# Designing a minibinder against a BFN domain-containing protein from Clostridia

Target sequence: MIQMVVDKVGLDAESEQAIVLLKDVRGTTMLPIWVGPAEATAIALSIQGMKASRPLTCDLLKEIVDRLEAKVVMVLVTELKEQTYYATLVLGPPGGDNVEVDCRPSDGIALALRADAPIYVSEAVLAEAGVPSDQDSAGPIH

Starting binder sequence: NIYELFLELLRALLKFVGGDPELEEKVEELMEKAEELAEEQEKGEVSPEDFVEFFQEFLEIVREFREEKRKREQQ

Co-folded model of the target and the binder:
Amino acid sequence: MIQMVVDKVGLDAESEQAIVLLKDVRGTTMLPIWVGPAEATAIALSIQGMKASRPLTCDLLKEIVDRLEAKVVMVLVTELKEQTYYATLVLGPPGGDNVEVDCRPSDGIALALRADAPIYVSEAVLAEAGVPSDQDSAGPIH
Amino acid sequence: NIYELFLELLRALLKFVGGDPELEEKVEELMEKAEELAEEQEKGEVSPEDFVEFFQEFLEIVREFREEKRKREQQ
């Protein structure tokens, strides 16, 4: 499992397609994840530090987790099968073992960003769709 | 613009396919397609099928790169 962060979001309103671009913390690998446009918007708002006027689904999910006094532990992007990405959301209830919930990567990532939880990607997924980088984007000084 | 994001990815990949003229050409051809699709997107002329085909070609190129790298490491 490789820890990654959201680098940017690409959204095409005409084709209703969206890509979330992840990068590993060393900047050696990038991973495009094909997602739905509504979920991509939720992710884009988070990385821009913005909130919608009404709570989005992921905001409600975060509230529910908080009200149950559980913790968002991490999100794991586990598989890529025929252009479909699969993920697992790991939750930590109070006083109990972690619980794993199957989810779309877009939903898991949106929740993870709101909870400041880490995102991990399996090496198998990176072997299928990981693009090597020489860290050209590692200079965000203005 | 989603196709400009893929242009960045393909430029990064192109730096790693040196010594494989056939794969290099495939990467460059997909980059040209991405440039055309980026312009068409500005005009509202891009369809969902265009992206599906583009993304499929992108994944095939990445897979081919990974296979060629593995073969060279075995020799």
């Amino acid at each position: 499992m490789i820890q990654m962060v959201v680098d940017k979001v690409g959204l095409d309103a005409e084709s209703e397609q969206a890509i979330v671009l992840l990068k590993d913390v060393r900047g050696t690998t990038m991973l495009p994840i094909w997602v739905g446009p509504a979920e991509a918007t939720a992710i884009a708002l988070s990385i821009q530090g913005m909130k919608a006027s009404r709570p989005l689904t992921c905001d409600l999910l975060k509230e529910i987790v908080d009200r149950l006094e559980a913790k968002v532990v991490m999100v794991l992007v586990t598989e890529l099968k025929e252009q479909t990405y699969y993920a697992t959301l790991v939750l930590g209830p109070p006083g109990g073992d972690n619980v794993e919930v199957d989810c779309r990567p877009s939903d898991g990532i949106a929740l993870a960003l709101r909870a400041d939880a880490p995102i991990y990607v399996s090496e198998a997924v990176l072997a299928e769709a990981g693009v090597p980088s020489d860290q050209d984007s590692a200079g965000p000084i203005h | 613009n989603i196709y400009e994001l893929f242009l960045e990815l393909l430029r990064a990949l192109l730096k790693f396919v040196g010594g494989d003229p056939e794969l290099e050409e495939k990467v460059e051809e997909l980059m040209e397609k991405a440039e055309e699709l980026a312009e068409e997107q500005e005009k509202g002329e891009v369809s969902p099928e265009d992206f599906v085909e583009f993304f499929q070609e992108f994944l095939e190129i990445v897979r081919e790169f990974r296979e060629e790298k593995r073969k060279r490491e075995q020799q």

All structures and effects described here come from computer prediction, not measurement, and real binding may differ.

## 1. Arg63Tyr/Phe65Pro

In the binder's third helix, Arg63 forms a salt bridge with target Glu128, and Phe65 rests against target Pro132. The Arg63Tyr/Phe65Pro mutant is predicted to bind far less strongly than the starting design, which remains the running best. No reliable complex emerges. Tyrosine cannot supply the positive charge, and proline, lacking a backbone NH, probably disrupts the helix.

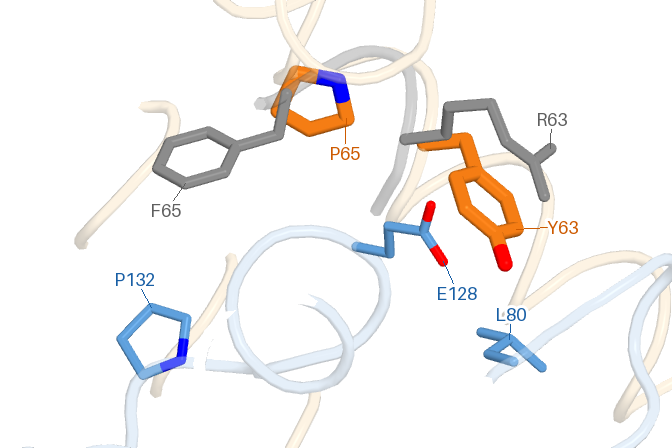
Arg63Tyr/Phe65Pro near target Leu80, Glu128 and Pro132, with old side chains in gray, new ones in orange and target residues in blue. In every panel, a dashed line is a polar contact in that particular model; the discussion ignores those that don't recur across predictions.

## 2. Phe16Tyr/Arg63Tyr

Binder Phe16, in the first helix, lies against target Pro132 and Ser133, while Arg63 pairs with target Glu128. With both replaced by tyrosine, binding is expected to weaken. Again the binder cannot be placed with confidence. Arg63Tyr is common to both mutants so far, which casts suspicion on it without isolating it.

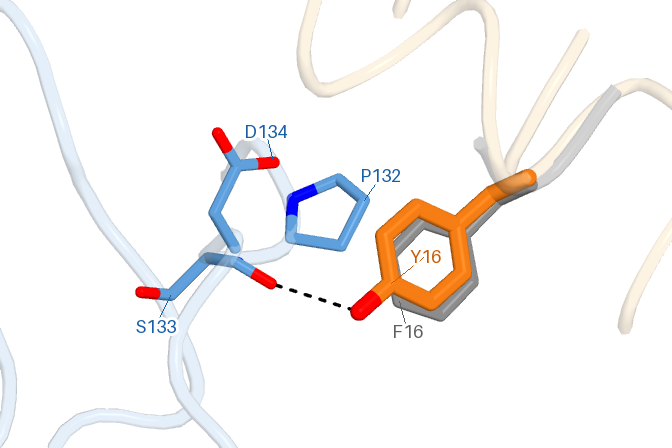
Phe16Tyr beside target Pro132, Ser133 and Asp134.

## 3. Phe51Tyr/Phe58Leu

Both rings belong to the third helix: Phe51 contacts target Gln17, Ile19 and Trp34, and Phe58 contacts target Pro32 and Val131. Should these replacements be made, predicted recognition of the target deteriorates sharply. The binding mode becomes uncertain. These largely nonpolar surfaces may accept neither an added hydroxyl nor a smaller side chain, though either change could be responsible.

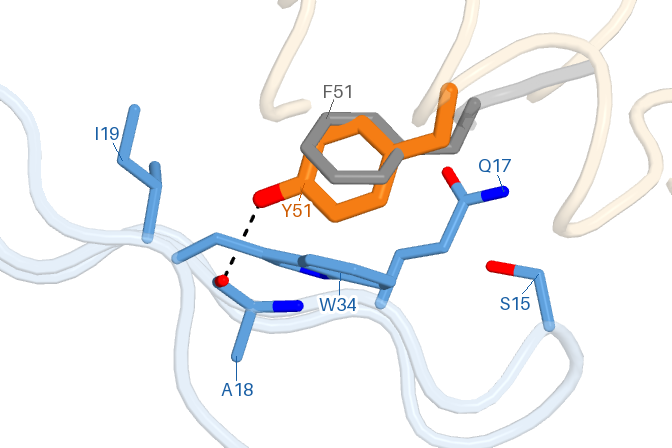
Phe51Tyr among target Gln17, Ile19 and Trp34.

## 4. Glu8Gln/Phe51Met

Glu8, in the first helix, makes a salt bridge with target Lys8, and Phe51 covers target Gln17, Ile19 and Trp34. Glu8Gln/Phe51Met makes predicted binding weaker. Gln8 keeps a hydrogen bond to the lysine but gives up the charge pairing, and Met51 no longer reaches target Ile19. Both substitutes appear to do only part of the original job.

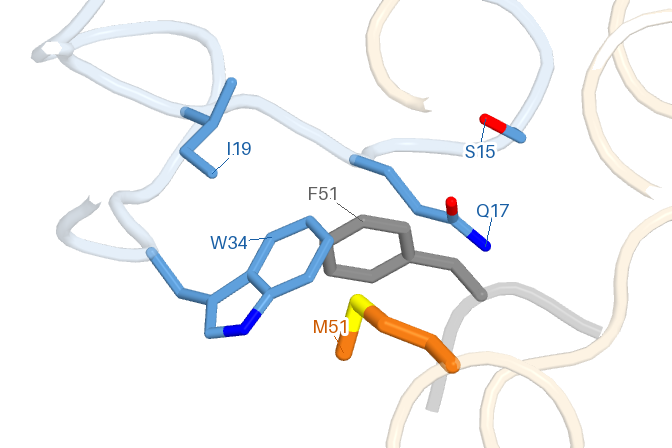
Phe51Met with target Gln17, Ile19 and Trp34.

## 5. Ala12Gln/Phe55Lys

Ala12, in the first helix, only grazes target Pro132, while Phe55, in the third, leans on target Trp34 and Tyr85. The Ala12Gln/Phe55Lys mutant is predicted to bind far more strongly, and it becomes the running best.

Gln12 hydrogen-bonds to target Ser133 and the backbone of Asp134. Lys55 lies against target Trp34 and Gln83, and neighboring binder Gln56 gains a hydrogen bond to that glutamine. Glutamine plausibly reaches polar partners that alanine cannot, while lysine offers a greasy stem for the tryptophan and a charged tip suited to water. Their separate contributions are unknown.

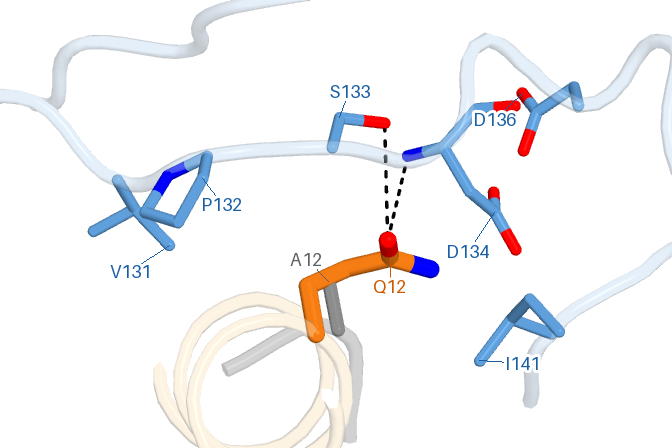
Ala12Gln beside the target stretch from Val131 to Asp134.

## 6. Leu59Ile/Val62Ile

On the third helix, Leu59 touches target Trp34, Leu80 and Ala129, and Val62 touches target Glu128 and Ala129. When both become isoleucine, predicted binding persists about unchanged, and the running best stands. Ile59 retains only the tryptophan, while Ile62 contacts target Ala129 and Val131. Hydrophobic packing seems to be redistributed without net gain.

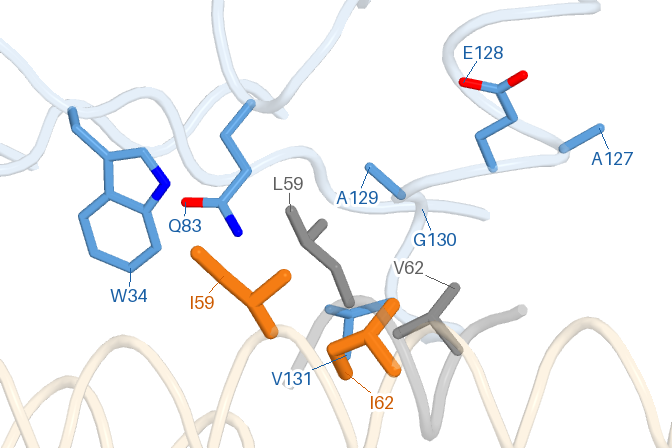
Leu59Ile/Val62Ile near target Trp34, Ala129 and Val131.

## 7. Leu5Ile/Phe6Met

In the first helix, Leu5 meets target Ile19, and Phe6 spans target Ile19, Pro32 and Trp34. With Leu5Ile/Phe6Met, recognition of the target is expected to deteriorate. Ile5 adds target Lys8 and Leu21 to its contacts, but Met6 holds only Trp34. A flexible chain probably covers this hydrophobic patch less well than a broad ring.

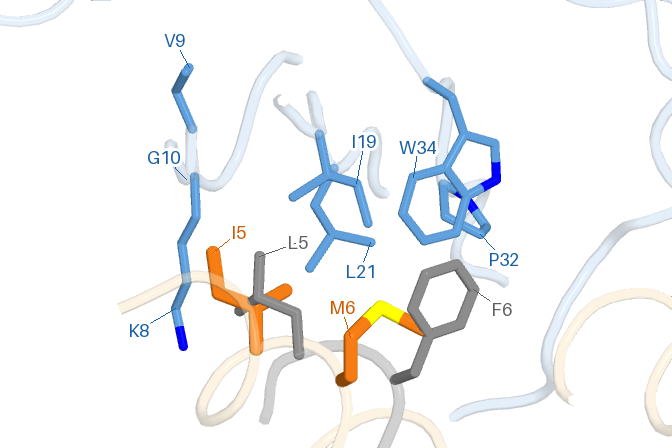
Leu5Ile/Phe6Met over target Lys8, Ile19, Leu21, Pro32 and Trp34.

## 8. Glu8Arg/Phe16Tyr

Binder Glu8 pairs with target Lys8, and Phe16 lies along target Pro132, Ser133 and Asp134. Glu8Arg/Phe16Tyr makes predicted binding little different and is not carried forward.

Arg8 finds a salt bridge with target Asp7 but sits near the like charge of Lys8. Tyr16 hydrogen-bonds to the backbone of target Ser133, while binder Gln12 loses its bond to that serine. Gains and losses may cancel. Tyrosine's acceptability here points further toward Arg63Tyr as the problem in mutant 2.

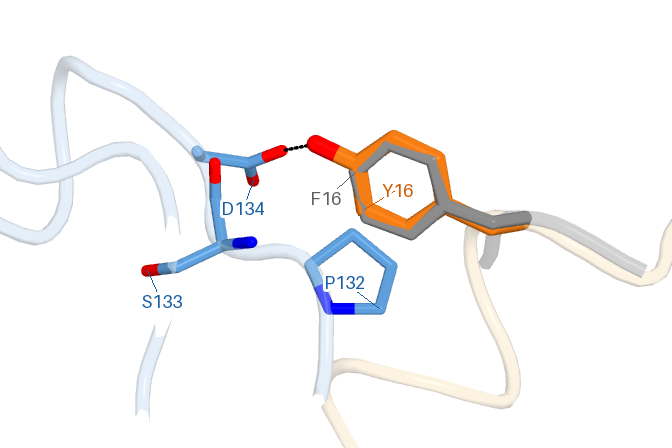
Phe16Tyr against target Pro132, Ser133 and Asp134.

## 9. Gly44Thr/Arg63His

Gly44, in a binder loop, makes only glancing contact with target Glu14, as Arg63 does with target Glu128 in the running best. The Gly44Thr/Arg63His mutant is predicted to bind much less strongly. Yet Thr44 now presses against the first glutamate and His63 hydrogen-bonds to the second, so their contacts do not explain the result. The loop may need glycine's flexibility, or arginine's charge may matter at a distance.

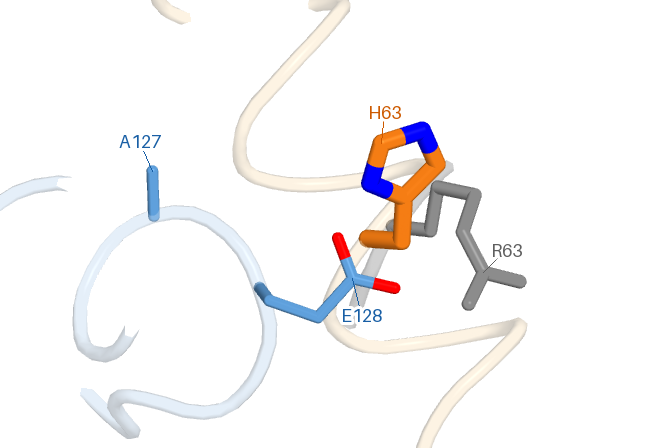
Arg63His near target Ala127 and Glu128.

## 10. Leu13Met/Phe51Gln

Leu13, in the first helix, sits on target Pro132, and Phe51 on target Gln17, Ile19 and Trp34. When Leu13Met/Phe51Gln is applied, the modelled interaction weakens. Met13 shifts to target Val131, and Gln51 keeps only target Gln17, leaving both hydrophobic partners. Tyrosine, methionine and glutamine at position 51 have all accompanied losses, suggesting a preference for a wholly nonpolar ring.

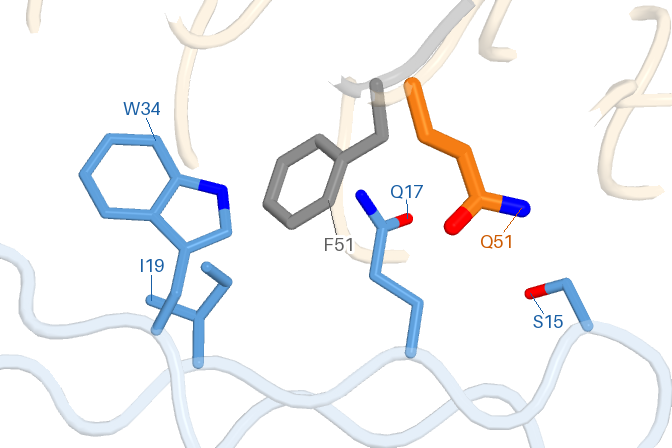
Phe51Gln facing target Gln17, Ile19 and Trp34.

## 11. Phe58Ser/Val62Leu

Binder Phe58 covers target Pro32 and Val131, and Val62, one turn along, meets target Glu128 and Ala129. Should Phe58Ser/Val62Leu be made, predicted recognition deteriorates greatly. No dependable arrangement of the two proteins is found. Small, polar serine probably leaves a hydrophobic gap, consistent with the smaller side chain in mutant 3, although leucine may also fit poorly at position 62.

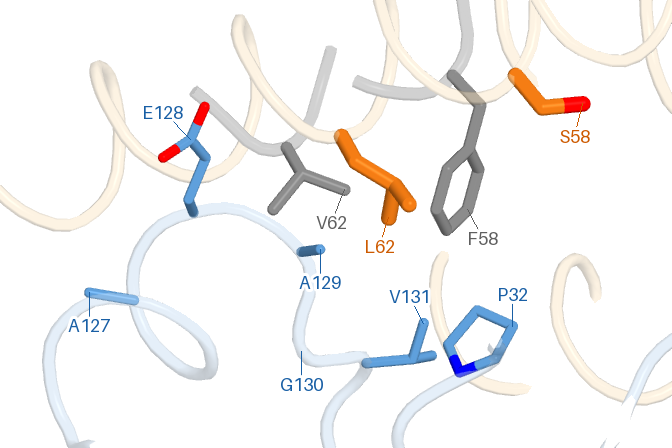
Phe58Ser/Val62Leu near target Pro32, Glu128, Ala129 and Val131.

## 12. Gln41Lys/Val52Asn

Gln41, in the second helix, hydrogen-bonds to target Asp12, and the backbone of Val52, in the third, bonds to target Gln83. Gln41Lys/Val52Asn makes computed binding weaker. Lys41 gains a salt bridge with the aspartate, but Asn52 hardly meets the glutamine, and binder Phe51 loses target Ile19 and Trp34. Asparagine, a poor helix former, may unsettle this part of the third helix.

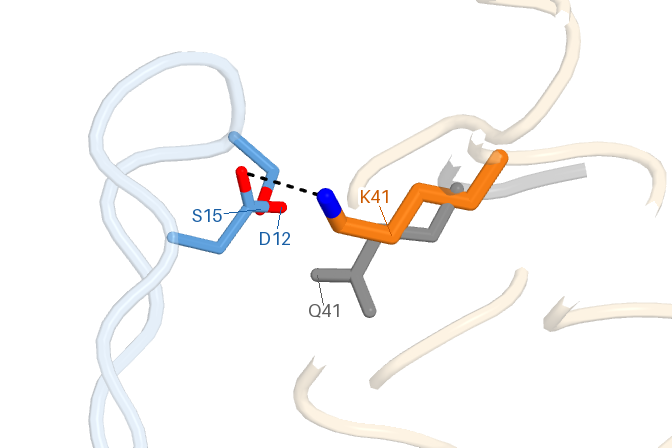
Gln41Lys next to target Asp12 and Ser15.

## 13. Leu9Ile/Lys55Ala

Leu9, in the first helix, nestles among target Leu21, Met30, Pro32 and Val131, while Lys55 contacts target Trp34 and Gln83. The Leu9Ile/Lys55Ala mutant is expected to bind less strongly. Ile9 keeps the same partners, but Ala55 falls short of target Gln83, and binder Gln56 loses its hydrogen bond there. The shortened side chain is a plausible cause, though isoleucine's different shape may contribute.

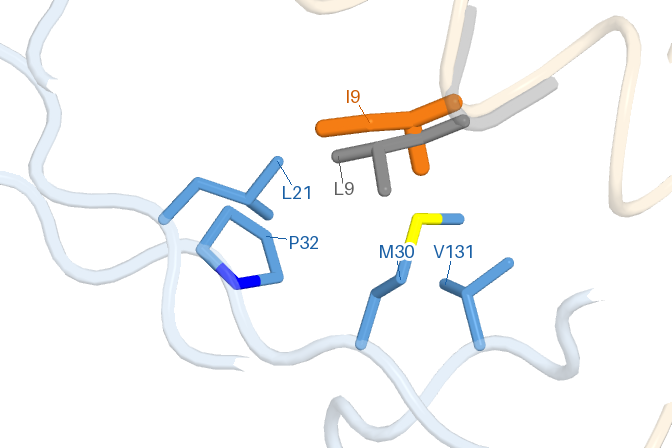
Leu9Ile among target Leu21, Met30, Pro32 and Val131.

## 14. Leu9Tyr/Leu13Glu

Binder Leu9 occupies the hydrophobic patch around target Met30 and Pro32, and Leu13 adjoins target Pro132. When Leu9Tyr/Leu13Glu is applied, predicted binding weakens drastically. The complex has no trustworthy geometry. Tyrosine may be too bulky for the patch, and glutamate would put a charge against a nonpolar ring.

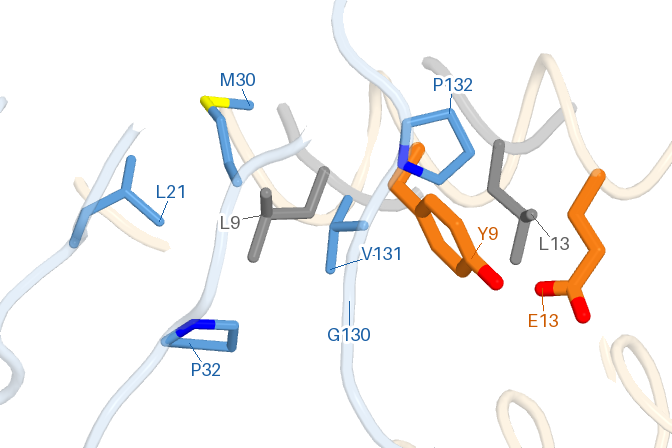
Leu9Tyr/Leu13Glu near target Leu21, Met30, Pro32, Val131 and Pro132.

## 15. Glu8Arg/Leu9Ile

Binder Glu8 pairs with target Lys8, and Leu9 contacts target Leu21, Met30, Pro32 and Val131. With Glu8Arg/Leu9Ile, recognition is expected to deteriorate severely. Arg8 again bridges to target Asp7 while close to Lys8, and Ile9 retains only Val131.

Arginine was tolerated in mutant 8, and isoleucine kept its contacts in mutant 13, although predicted binding fell. Isoleucine, branched close to the backbone, may be a marginal fit that worsens when its neighbor changes.

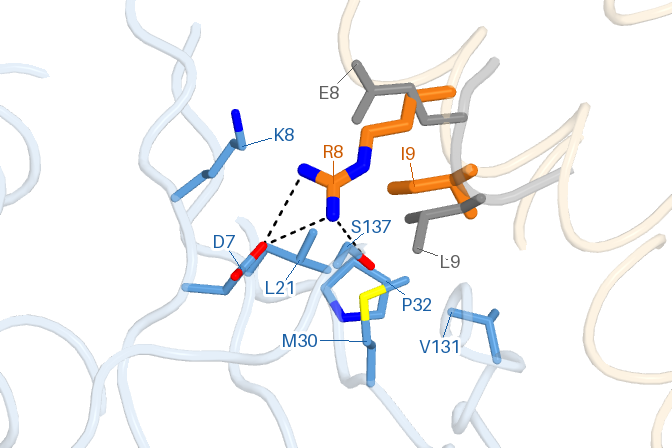
Glu8Arg/Leu9Ile with target Asp7, Lys8, Leu21, Met30, Pro32 and Val131.

## 16. Phe6Tyr/Val46Phe

Binder Phe6 spans target Ile19, Pro32 and Trp34, while Val46, in a loop, just brushes target Ser15. Phe6Tyr/Val46Phe makes modelled binding weaker. Phe46 reaches target Ser15 and Gln17, but Tyr6 loses Pro32. The hydroxyl may displace the ring, and covering polar residues with phenylalanine probably offers little in return.

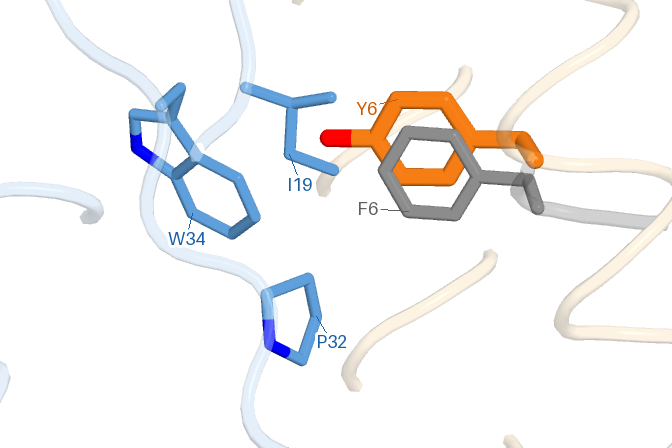
Phe6Tyr over target Ile19, Pro32 and Trp34.

## 17. Lys55Glu/Gln56Asp

Binder Lys55 lies against target Trp34 and Gln83, and Gln56 hydrogen-bonds to the same glutamine. The Lys55Glu/Gln56Asp mutant is predicted to bind far less strongly. Its placement on the target is unresolved. Adjacent negative charges probably suit this acidic target poorly, and both side chains are shorter than those they replace.

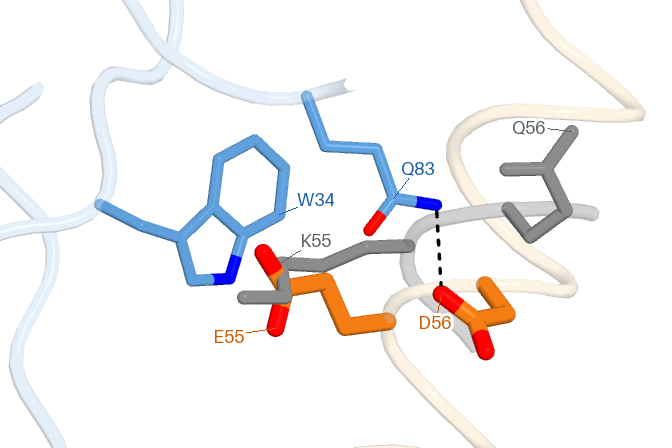
Lys55Glu/Gln56Asp beside target Trp34 and Gln83.

## 18. Ile2Val/Phe6Ile

Ile2, at the start of the first helix, touches target Gly10, Leu11, Gln17 and Ile19, and Phe6 touches target Ile19, Pro32 and Trp34. When both are shortened in this way, binding is expected to weaken. Val2 keeps a similar footprint, but Ile6 retains only target Ile19. Every substitute at position 6 has lost target Pro32, suggesting that phenylalanine fits this surface particularly well.

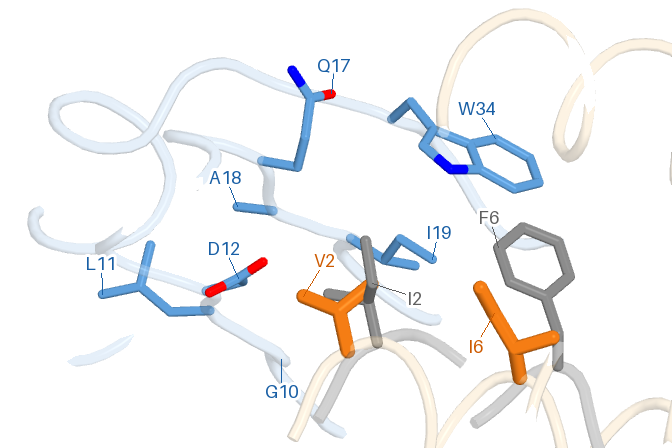
Ile2Val/Phe6Ile near target Gly10, Gln17, Ile19 and Trp34.

## 19. Gln41Met/Arg66Lys

Binder Gln41 hydrogen-bonds to target Asp12. Arg66, in the third helix, bonds to the backbone of target Leu126 and Gly130 and touches Ala127. Should Gln41Met/Arg66Lys be made, predicted recognition improves, and this mutant becomes the running best.

Met41 still lies against target Asp12, without the hydrogen bond, and Lys66 keeps only the bond to target Gly130. The contacts do not explain the gain. Methionine's liking for helices might help, but neither replacement is tested alone.

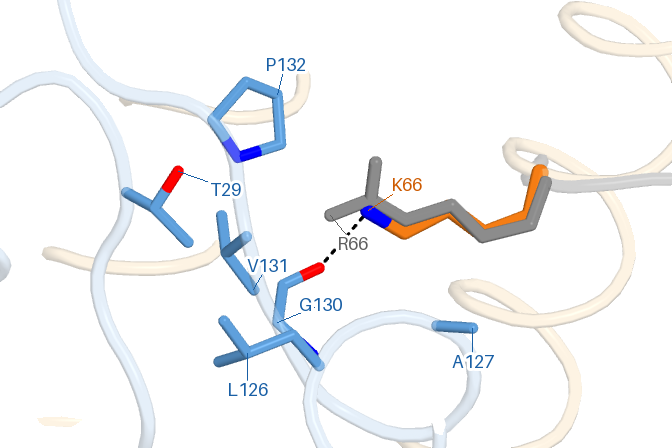
Arg66Lys near target Leu126, Ala127 and Gly130.

## The final design

The best design overall carries Ala12Gln/Gln41Met/Phe55Lys/Arg66Lys. It has a confidently modelled interface and is predicted to bind far more strongly than the starting design.

Final binder sequence: NIYELFLELLRQLLKFVGGDPELEEKVEELMEKAEELAEEMEKGEVSPEDFVEFKQEFLEIVREFKEEKRKREQQ

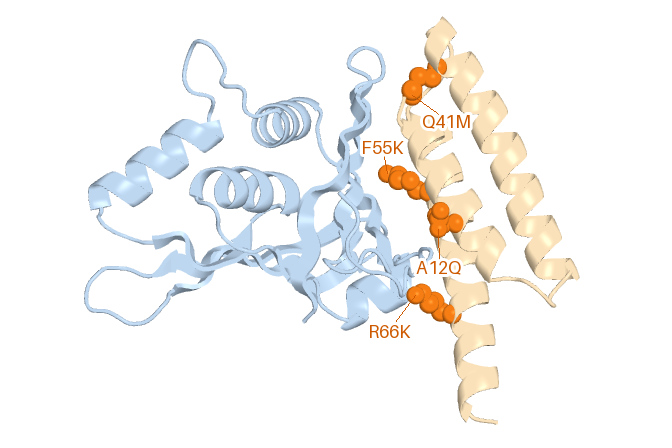
The whole final complex, with the target in pale blue, the binder in pale orange and side chains that differ from the start as orange spheres.

## What the target wants

Because the replacements come in pairs, preferences at single positions are inferences. The predictions favor a hydrophobic center on the binder's first and third helices: phenylalanine at 6, 51 and 58 and leucine at 9 and 13, covering target Ile19, Leu21, Met30, Pro32, Trp34, Val131 and Pro132. Binder positions 59 and 62 appear to tolerate isoleucine, and position 16 either phenylalanine or tyrosine.

Around this center, they favor long polar side chains: binder Gln12 toward target Ser133 and Asp134, Lys55 and Gln56 toward target Gln83, and Glu8 opposite target Lys8. Binder Met41 and Lys66 are favored as a pair, with Gly44, Val52 and Arg63 retained.

The predictions argue against shrinking the central side chains or making them polar, against acidic residues at binder positions 55 and 56, and against proline within the third helix. A new hydrogen bond or salt bridge is not enough to expect stronger binding, especially when hydrophobic packing is lost alongside it.